# Substitutions in a nanobody against a MORN repeat protein

The target is a MORN repeat protein from Propionibacteriaceae: MTIKPDPENTYKYDAQGELHCDDGPAITNDEGYEAWYKHGLRHREDGPAIIDPYDGSQEWWFEGDLHREDGPAIEYEDGYKEWWLHGKQQPSPDTPRLSAEEQRYLEETITPIREDYQIGMEEQS

The starting nanobody, numbered sequentially along its chain, is: QVQLVETGGGLVQAGGSLRLSCATSGFSLWRYDVGWYRQAPGKERELVASINIGGKPNYADSVKGRFTISRDNAKNTISLEMNSLKPDDTAVYYCNIDFPSPRYRDNWGQGTQVTVSS

Predicted complex (target, then binder):
Amino acid sequence: MTIKPDPENTYKYDAQGELHCDDGPAITNDEGYEAWYKHGLRHREDGPAIIDPYDGSQEWWFEGDLHREDGPAIEYEDGYKEWWLHGKQQPSPDTPRLSAEEQRYLEETITPIREDYQIGMEEQS
Amino acid sequence: QVQLVETGGGLVQAGGSLRLSCATSGFSLWRYDVGWYRQAPGKERELVASINIGGKPNYADSVKGRFTISRDNAKNTISLEMNSLKPDDTAVYYCNIDFPSPRYRDNWGQGTQVTVSS
Repeated sequence: MTIKPDPENTYKYDAQGELHCDDGPAITNDEGYEAWYKHGLRHREDGPAIIDPYDGSQEWWFEGDLHREDGPAIEYEDGYKEWWLHGKQQPSPDTPRLSAEEQRYLEETITPIREDYQIGMEEQS
Repeated sequence: QVQLVETGGGLVQAGGSLRLSCATSGFSLWRYDVGWYRQAPGKERELVASINIGGKPNYADSVKGRFTISRDNAKNTISLEMNSLKPDDTAVYYCNIDFPSPRYRDNWGQGTQVTVSS
């Protein structure tokens, strides 16, 4: 059985031994992988904190949480996307959202509102 | 095909030791933070120990000082050395990616049973 060798990664650390780099990625390699860290936490404000050319993925992280306000926080080259704010997954912009009236009605009379895609999952089980 | 296979569990008396091993395949281990998790009957699965890409471990308070996680990316192996075991450590233990990407969610193995008798 032939196992492909791992790439030679370069790692940068702060004085406490945590992954860290002030002005660039803390982990890099010759394949173009990047991982941005501040004091042990995945973090980048001006772009994705994880860039992985293997599957074309990009991930946005802020202070150790998946987070992106102006687009998907996880994106693959094939178009798969997920939206996250402060470590909490959000509905896709293409998912129908209940109006404020509909949300208030369900919260006051029935159960907390679920996304339409979650309703479909219940029908599958 | 992604696989995670846990071994090394068993029955041991309190104060004893076990070493768990996780063989990974179907993905590049070095790319991910990884961890050991456990689930006792009727309880939620909980993270016990993790080790990031840079090799820095982190531990749940309940196991700190007693358990040691390690990784060997070249051998596609994650290990958990458990010392000073307590009855409360009784659970099925699993390895997995710590916060897996969408491609690797729901790739849990069968786990390995650890039973600590008094």

Nothing here has been measured: all structures and effects on binding are computed predictions.

## Variant 1: Arg31 to His

With Arg31 to His installed, the nanobody is predicted to be a far inferior binder to the starting design, our first baseline. Arg31, in the binder's CDR1 loop, forms a salt bridge with target Asp52 and rests against target Tyr54. Histidine is shorter and mostly uncharged, so it probably cannot replace that bridge, although the variant yields no reliable pose to inspect.

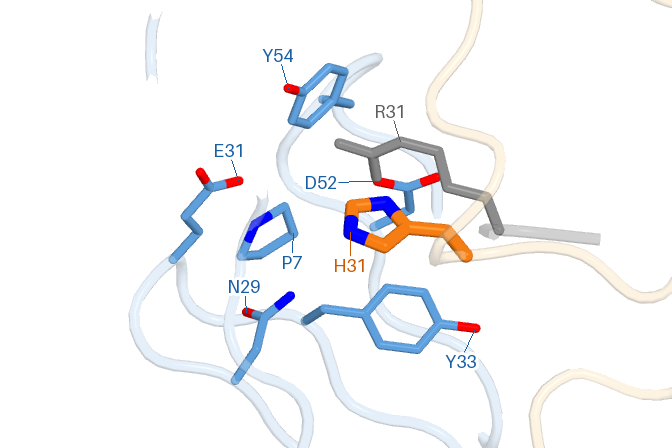
Arg31 to His, with the old side chain gray, the new one orange, and target residues, including Asp52 and Tyr54, blue. Dashes in these pictures mark polar contacts in a single prediction; a bond that most other predictions lack is treated as absent in the text.

## Variant 2: Arg31 to Leu

Carrying Arg31 to Leu, the binder forms a predicted interaction far weaker than the baseline's. Again its placement is uncertain. Leucine could in principle lie against target Tyr54 but offers target Asp52 no charge, suggesting that hydrophobic bulk is not enough here.

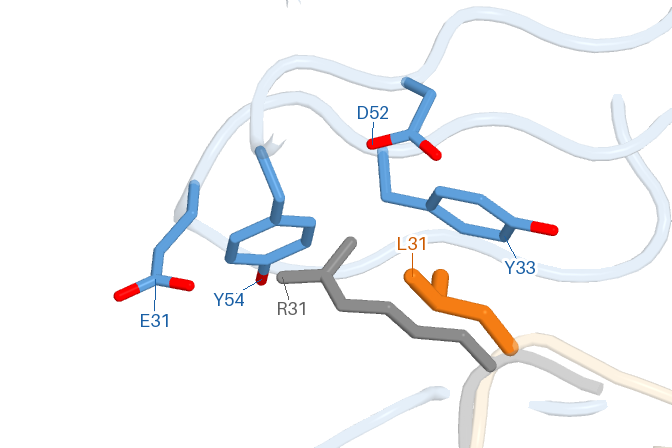
Arg31 to Leu, with target Glu31, Tyr33, Asp52 and Tyr54.

## Variant 3: Gly54 to Phe

With Gly54 to Phe in CDR2, the binder is expected to attach far less firmly. The glycine backbone hydrogen-bonds to target Tyr13, whereas phenylalanine lies against target Leu19 in a different binding pose. The original arrangement probably has no room for a ring.

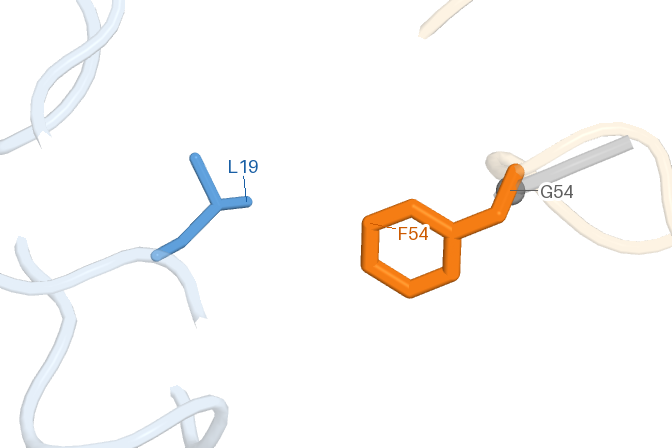
Gly54 to Phe beside target Leu19, with the old binder laid onto the new pose.

## Variant 4: Asp33 to Ser

The Asp33 to Ser variant shows reduced predicted binding. This CDR1 aspartate forms a salt bridge with target Arg42. Serine instead hydrogen-bonds to target Glu115 and Asp116 as the pose shifts, and binder Pro102 leaves target Ile74. The new bonds apparently do not repay these losses.

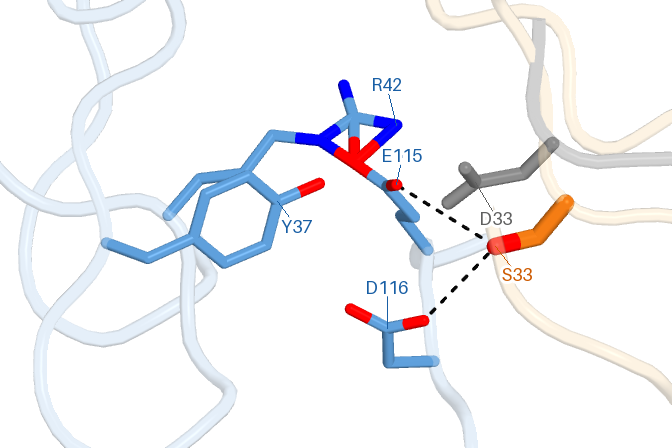
Asp33 to Ser, with target Tyr37, Arg42, Glu115 and Asp116.

## Variant 5: Arg31 to Glu

With Arg31 to Glu in place, the modelled binder falls far short of the baseline. No dependable pose emerges, so the explanation rests on chemistry: reversing the charge would replace attraction to target Asp52 with repulsion.

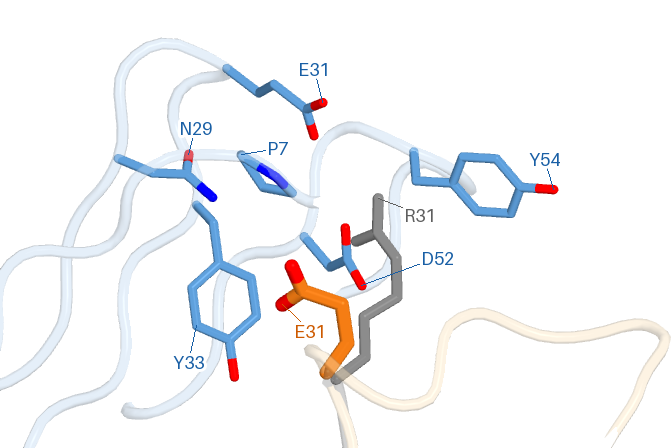
Arg31 to Glu laid onto the earlier pose, near target Glu31, Asp52 and Tyr54.

## Variant 6: Asp33 to Glu

Installing Asp33 to Glu is predicted to give an inferior binder. Glutamate keeps the salt bridge with target Arg42, so the contacts alone do not explain the loss. The pose shifts, however, hinting that the longer side chain holds the binder in a less favorable position.

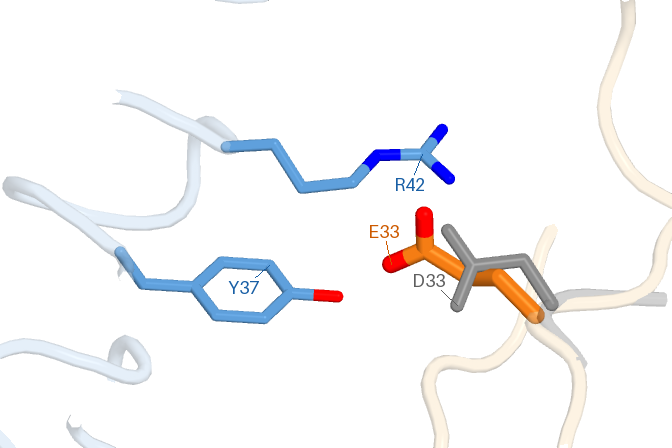
Asp33 to Glu, with target Tyr37 and Arg42.

## Variant 7: Pro102 to Arg

Carrying Pro102 to Arg in CDR3, the binder forms a stronger predicted interaction than the baseline. Proline sits against target Ile74, Tyr76 and Tyr80, while arginine makes a backbone hydrogen bond to target Glu82. In the shifted pose, binder Phe99 reaches target Glu59 and binder Pro100 meets target Leu66 and Trp84, although binder Arg105 loses its salt bridge with target Glu82.

Proline restricts the backbone and lacks an amide hydrogen, so removing it may let the loop settle against the target's strands. This variant becomes the baseline.

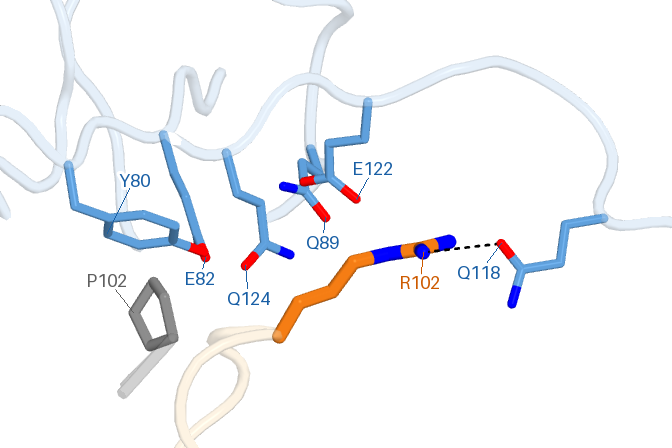
Pro102 to Arg near target Tyr80, Glu82 and Gln89, with the old binder laid onto the new pose.

## Variant 8: Arg102 to Glu

With Arg102 to Glu, the binder is expected to attach about as firmly as the baseline. The backbone bond to target Glu82 survives, and glutamate touches target Gln89 while bringing a like charge near that Glu82. Binder Trp30 gains target Tyr54, and binder Arg31 trades a salt bridge with target Glu31 for one with target Asp55.

Tolerance of opposite charges suggests that the backbone matters most here. The baseline keeps Arg102.

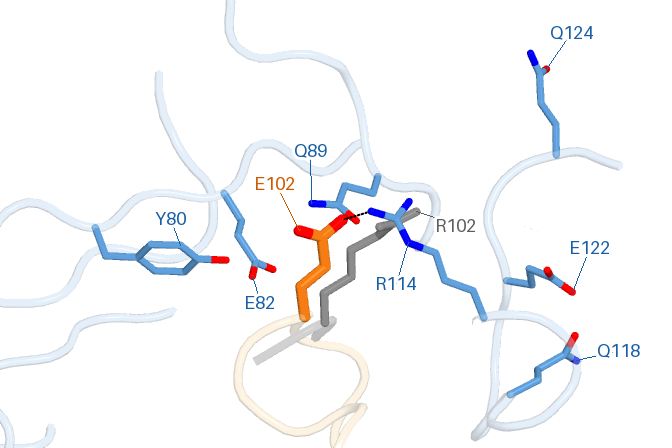
Arg102 to Glu, with target residues including Tyr80, Glu82 and Gln89.

## Variant 9: Ile53 to Gln

The Ile53 to Gln variant shows improved predicted binding. This CDR2 isoleucine leans on target Ile27. Glutamine preserves that contact and, with a shift in pose, adds hydrogen bonds to target Tyr33, Tyr37 and Arg42. Its amide seems to suit polar neighbors that a hydrocarbon cannot satisfy. Gln53 joins Arg102 in the baseline.

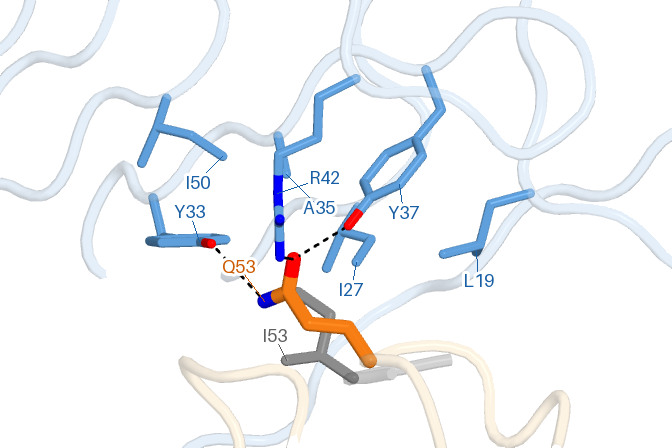
Ile53 to Gln, among target Ile27, Tyr33, Tyr37 and Arg42.

## Variant 10: Asn52 to Leu

With Asn52 to Leu in place, the binder is predicted to underperform the baseline. This CDR2 asparagine only grazes target Leu19, and leucine makes no lasting contact. The interface offers little explanation, though asparagine may help shape its own loop.

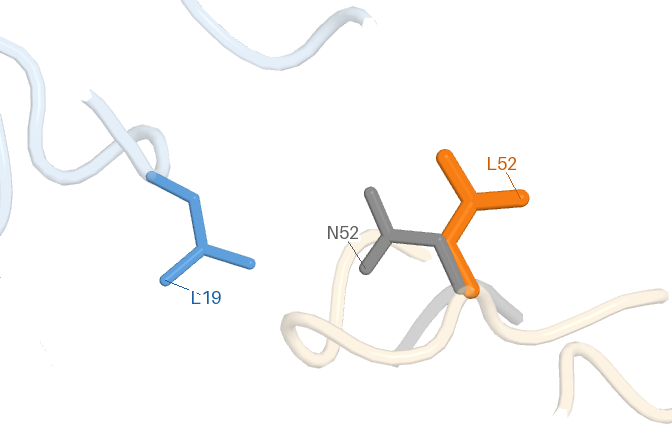
Asn52 to Leu, with target Leu19.

## Variant 11: Gly54 to Val

With Gly54 to Val installed, the nanobody is expected to prove a poorer binder. Glycine lightly brushes target Tyr13 and Leu19, whereas valine presses against target Tyr11 and Leu19, and the pose moves. The added packing may cost a backbone shape or close approach that glycine allows.

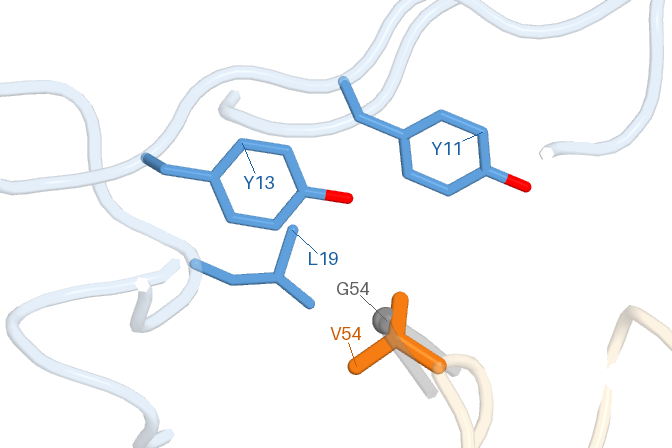
Gly54 to Val, with target Tyr11, Tyr13 and Leu19.

## Variant 12: Trp30 to Leu

Carrying Trp30 to Leu in CDR1, the binder forms a far weaker computed interaction than the baseline. Tryptophan spans target Asp6, Pro7, Asn9 and Tyr33, of which leucine retains only Tyr33. As the pose shifts, binder Arg31 leaves target Tyr54, and binder Phe99 leaves target Glu59 and Trp61.

New contacts with target Asp55, Ser57 and Gln89 do not compensate. The broad indole ring probably steadies the interface well beyond its own patch.

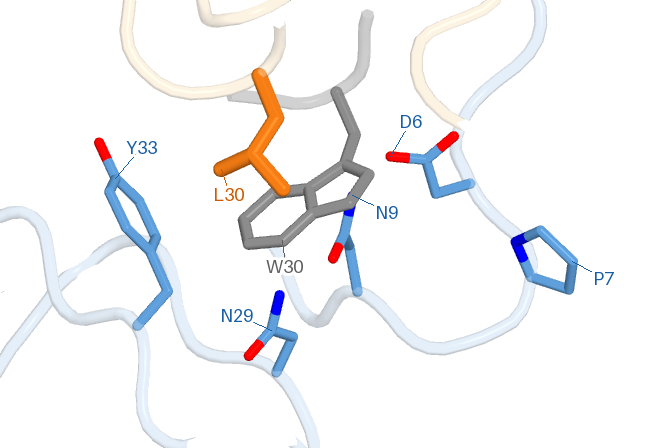
Trp30 to Leu, with target Asp6, Pro7, Asn9 and Tyr33.

## Variant 13: Phe99 to Lys

With Phe99 to Lys in CDR3, the binder is predicted to attach more firmly. Phenylalanine lies against target Glu59 and Trp61, while lysine rests on target Ile119 in a shifted pose. Binder Trp30 gains target Tyr54, binder Arg31 bridges to target Asp55, and binder Arg102 packs against target Glu82, although binder Pro100 loses target Trp84.

Lysine makes no salt bridge itself, so the benefit may come from reseating the binder, perhaps helped by positive charge near an acidic surface. Lys99 enters the baseline.

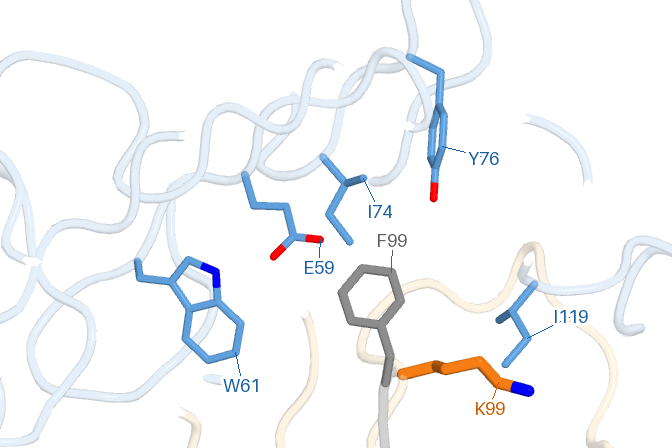
Phe99 to Lys, with target residues including Glu59, Trp61 and Ile119.

## Variant 14: Arg103 to Tyr

The Arg103 to Tyr variant shows reduced binding in the prediction. This CDR3 arginine lies against target Tyr76, Tyr80 and Tyr117, with a salt bridge to target Asp78 and a backbone hydrogen bond to target Glu82. Tyrosine keeps only the Tyr76 contact, and binder Arg102 and Tyr104 also lose packing as the pose moves. A neutral ring apparently cannot replace arginine's combination of reach, flat surface and charge.

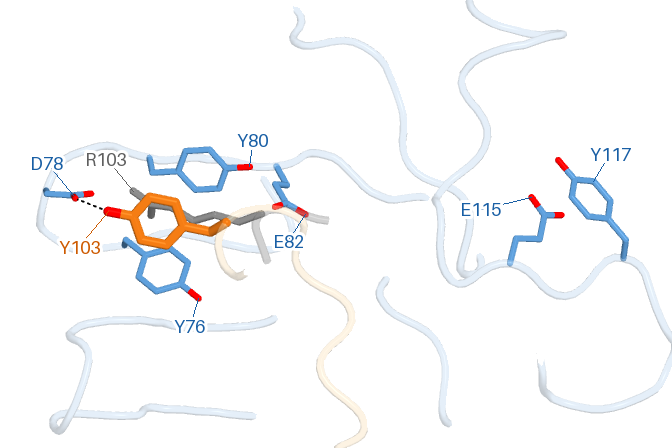
Arg103 to Tyr, among target Tyr76, Asp78, Tyr80, Glu82 and Tyr117.

## Variant 15: Gly54 to Leu

With Gly54 to Leu in place, the binder is predicted to trail the baseline by a wide margin. Glycine skims target Ile3, Tyr13 and Leu19, and leucine packs against the latter two. The pose shifts, giving binder Lys99 a salt bridge with target Glu59 and moving binder Pro100 from target Trp61 to Trp84, while binder Arg102 loses packing against target Glu82 and Trp84. As with phenylalanine and valine, bulk here seems to displace the binder.

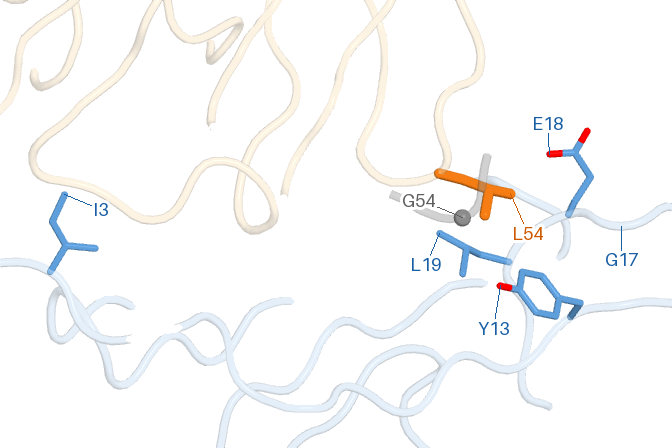
Gly54 to Leu, near target Ile3, Tyr13 and Leu19.

## Variant 16: Asn52 to Ser

Installing Asn52 to Ser is expected to give an inferior binder. Asparagine now has only a glancing contact with target Gly40, and serine finds no stable partner. Yet the pose shifts, binder Arg102 loses packing against target Glu82, and binder Tyr104 leaves target Tyr117 and Ile119. Together with the leucine result, this suggests an indirect, structural role for asparagine.

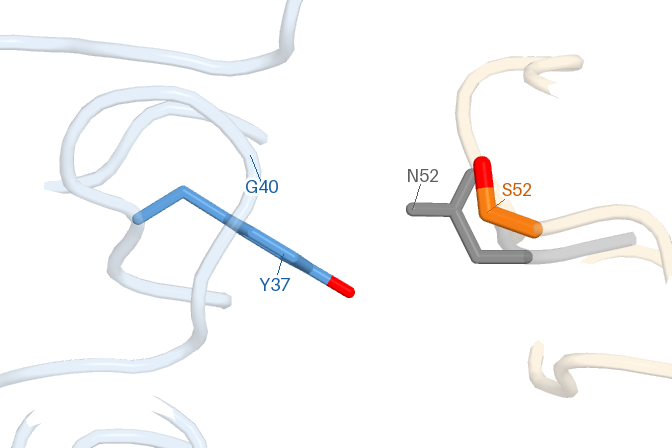
Asn52 to Ser, with target Tyr37 and Gly40.

## The resulting design: Ile53 to Gln, Phe99 to Lys and Pro102 to Arg

The best design carries these three substitutions, has a confidently modelled interface, and is predicted to bind far better than the starting nanobody.

Its sequence is: QVQLVETGGGLVQAGGSLRLSCATSGFSLWRYDVGWYRQAPGKERELVASINQGGKPNYADSVKGRFTISRDNAKNTISLEMNSLKPDDTAVYYCNIDKPSRRYRDNWGQGTQVTVSS

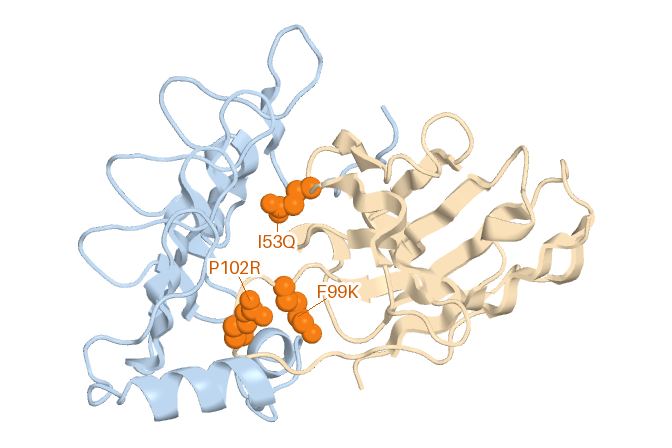
The final complex, with the target pale blue, the binder pale orange, and the substituted side chains Gln53, Lys99 and Arg102 as orange spheres.

## What this target wants from a binder

In the binder's CDR1, the predictions favor a broad aromatic ring at position 30, arginine at 31 facing target Asp52 and Asp55, and a short acidic side chain at 33 facing target Arg42. In CDR2, they favor a glutamine at 53 that both packs and hydrogen-bonds, flanked by Asn52 and Gly54.

In CDR3, they favor lysine over phenylalanine at 99, a backbone at 102 that can bond to target Glu82, with either side-chain charge tolerated, and arginine at 103 to engage target Asp78 and the nearby tyrosines.

The predictions argue against proline at binder position 102, bulk at 54, a smaller side chain at 30, a longer acid at 33, and removing the charges at 31, 33 or 103. They also caution against treating sparse contact as spare room: binder Asn52 and Gly54 hardly touch the target in the final design, yet every replacement tried weakens predicted binding.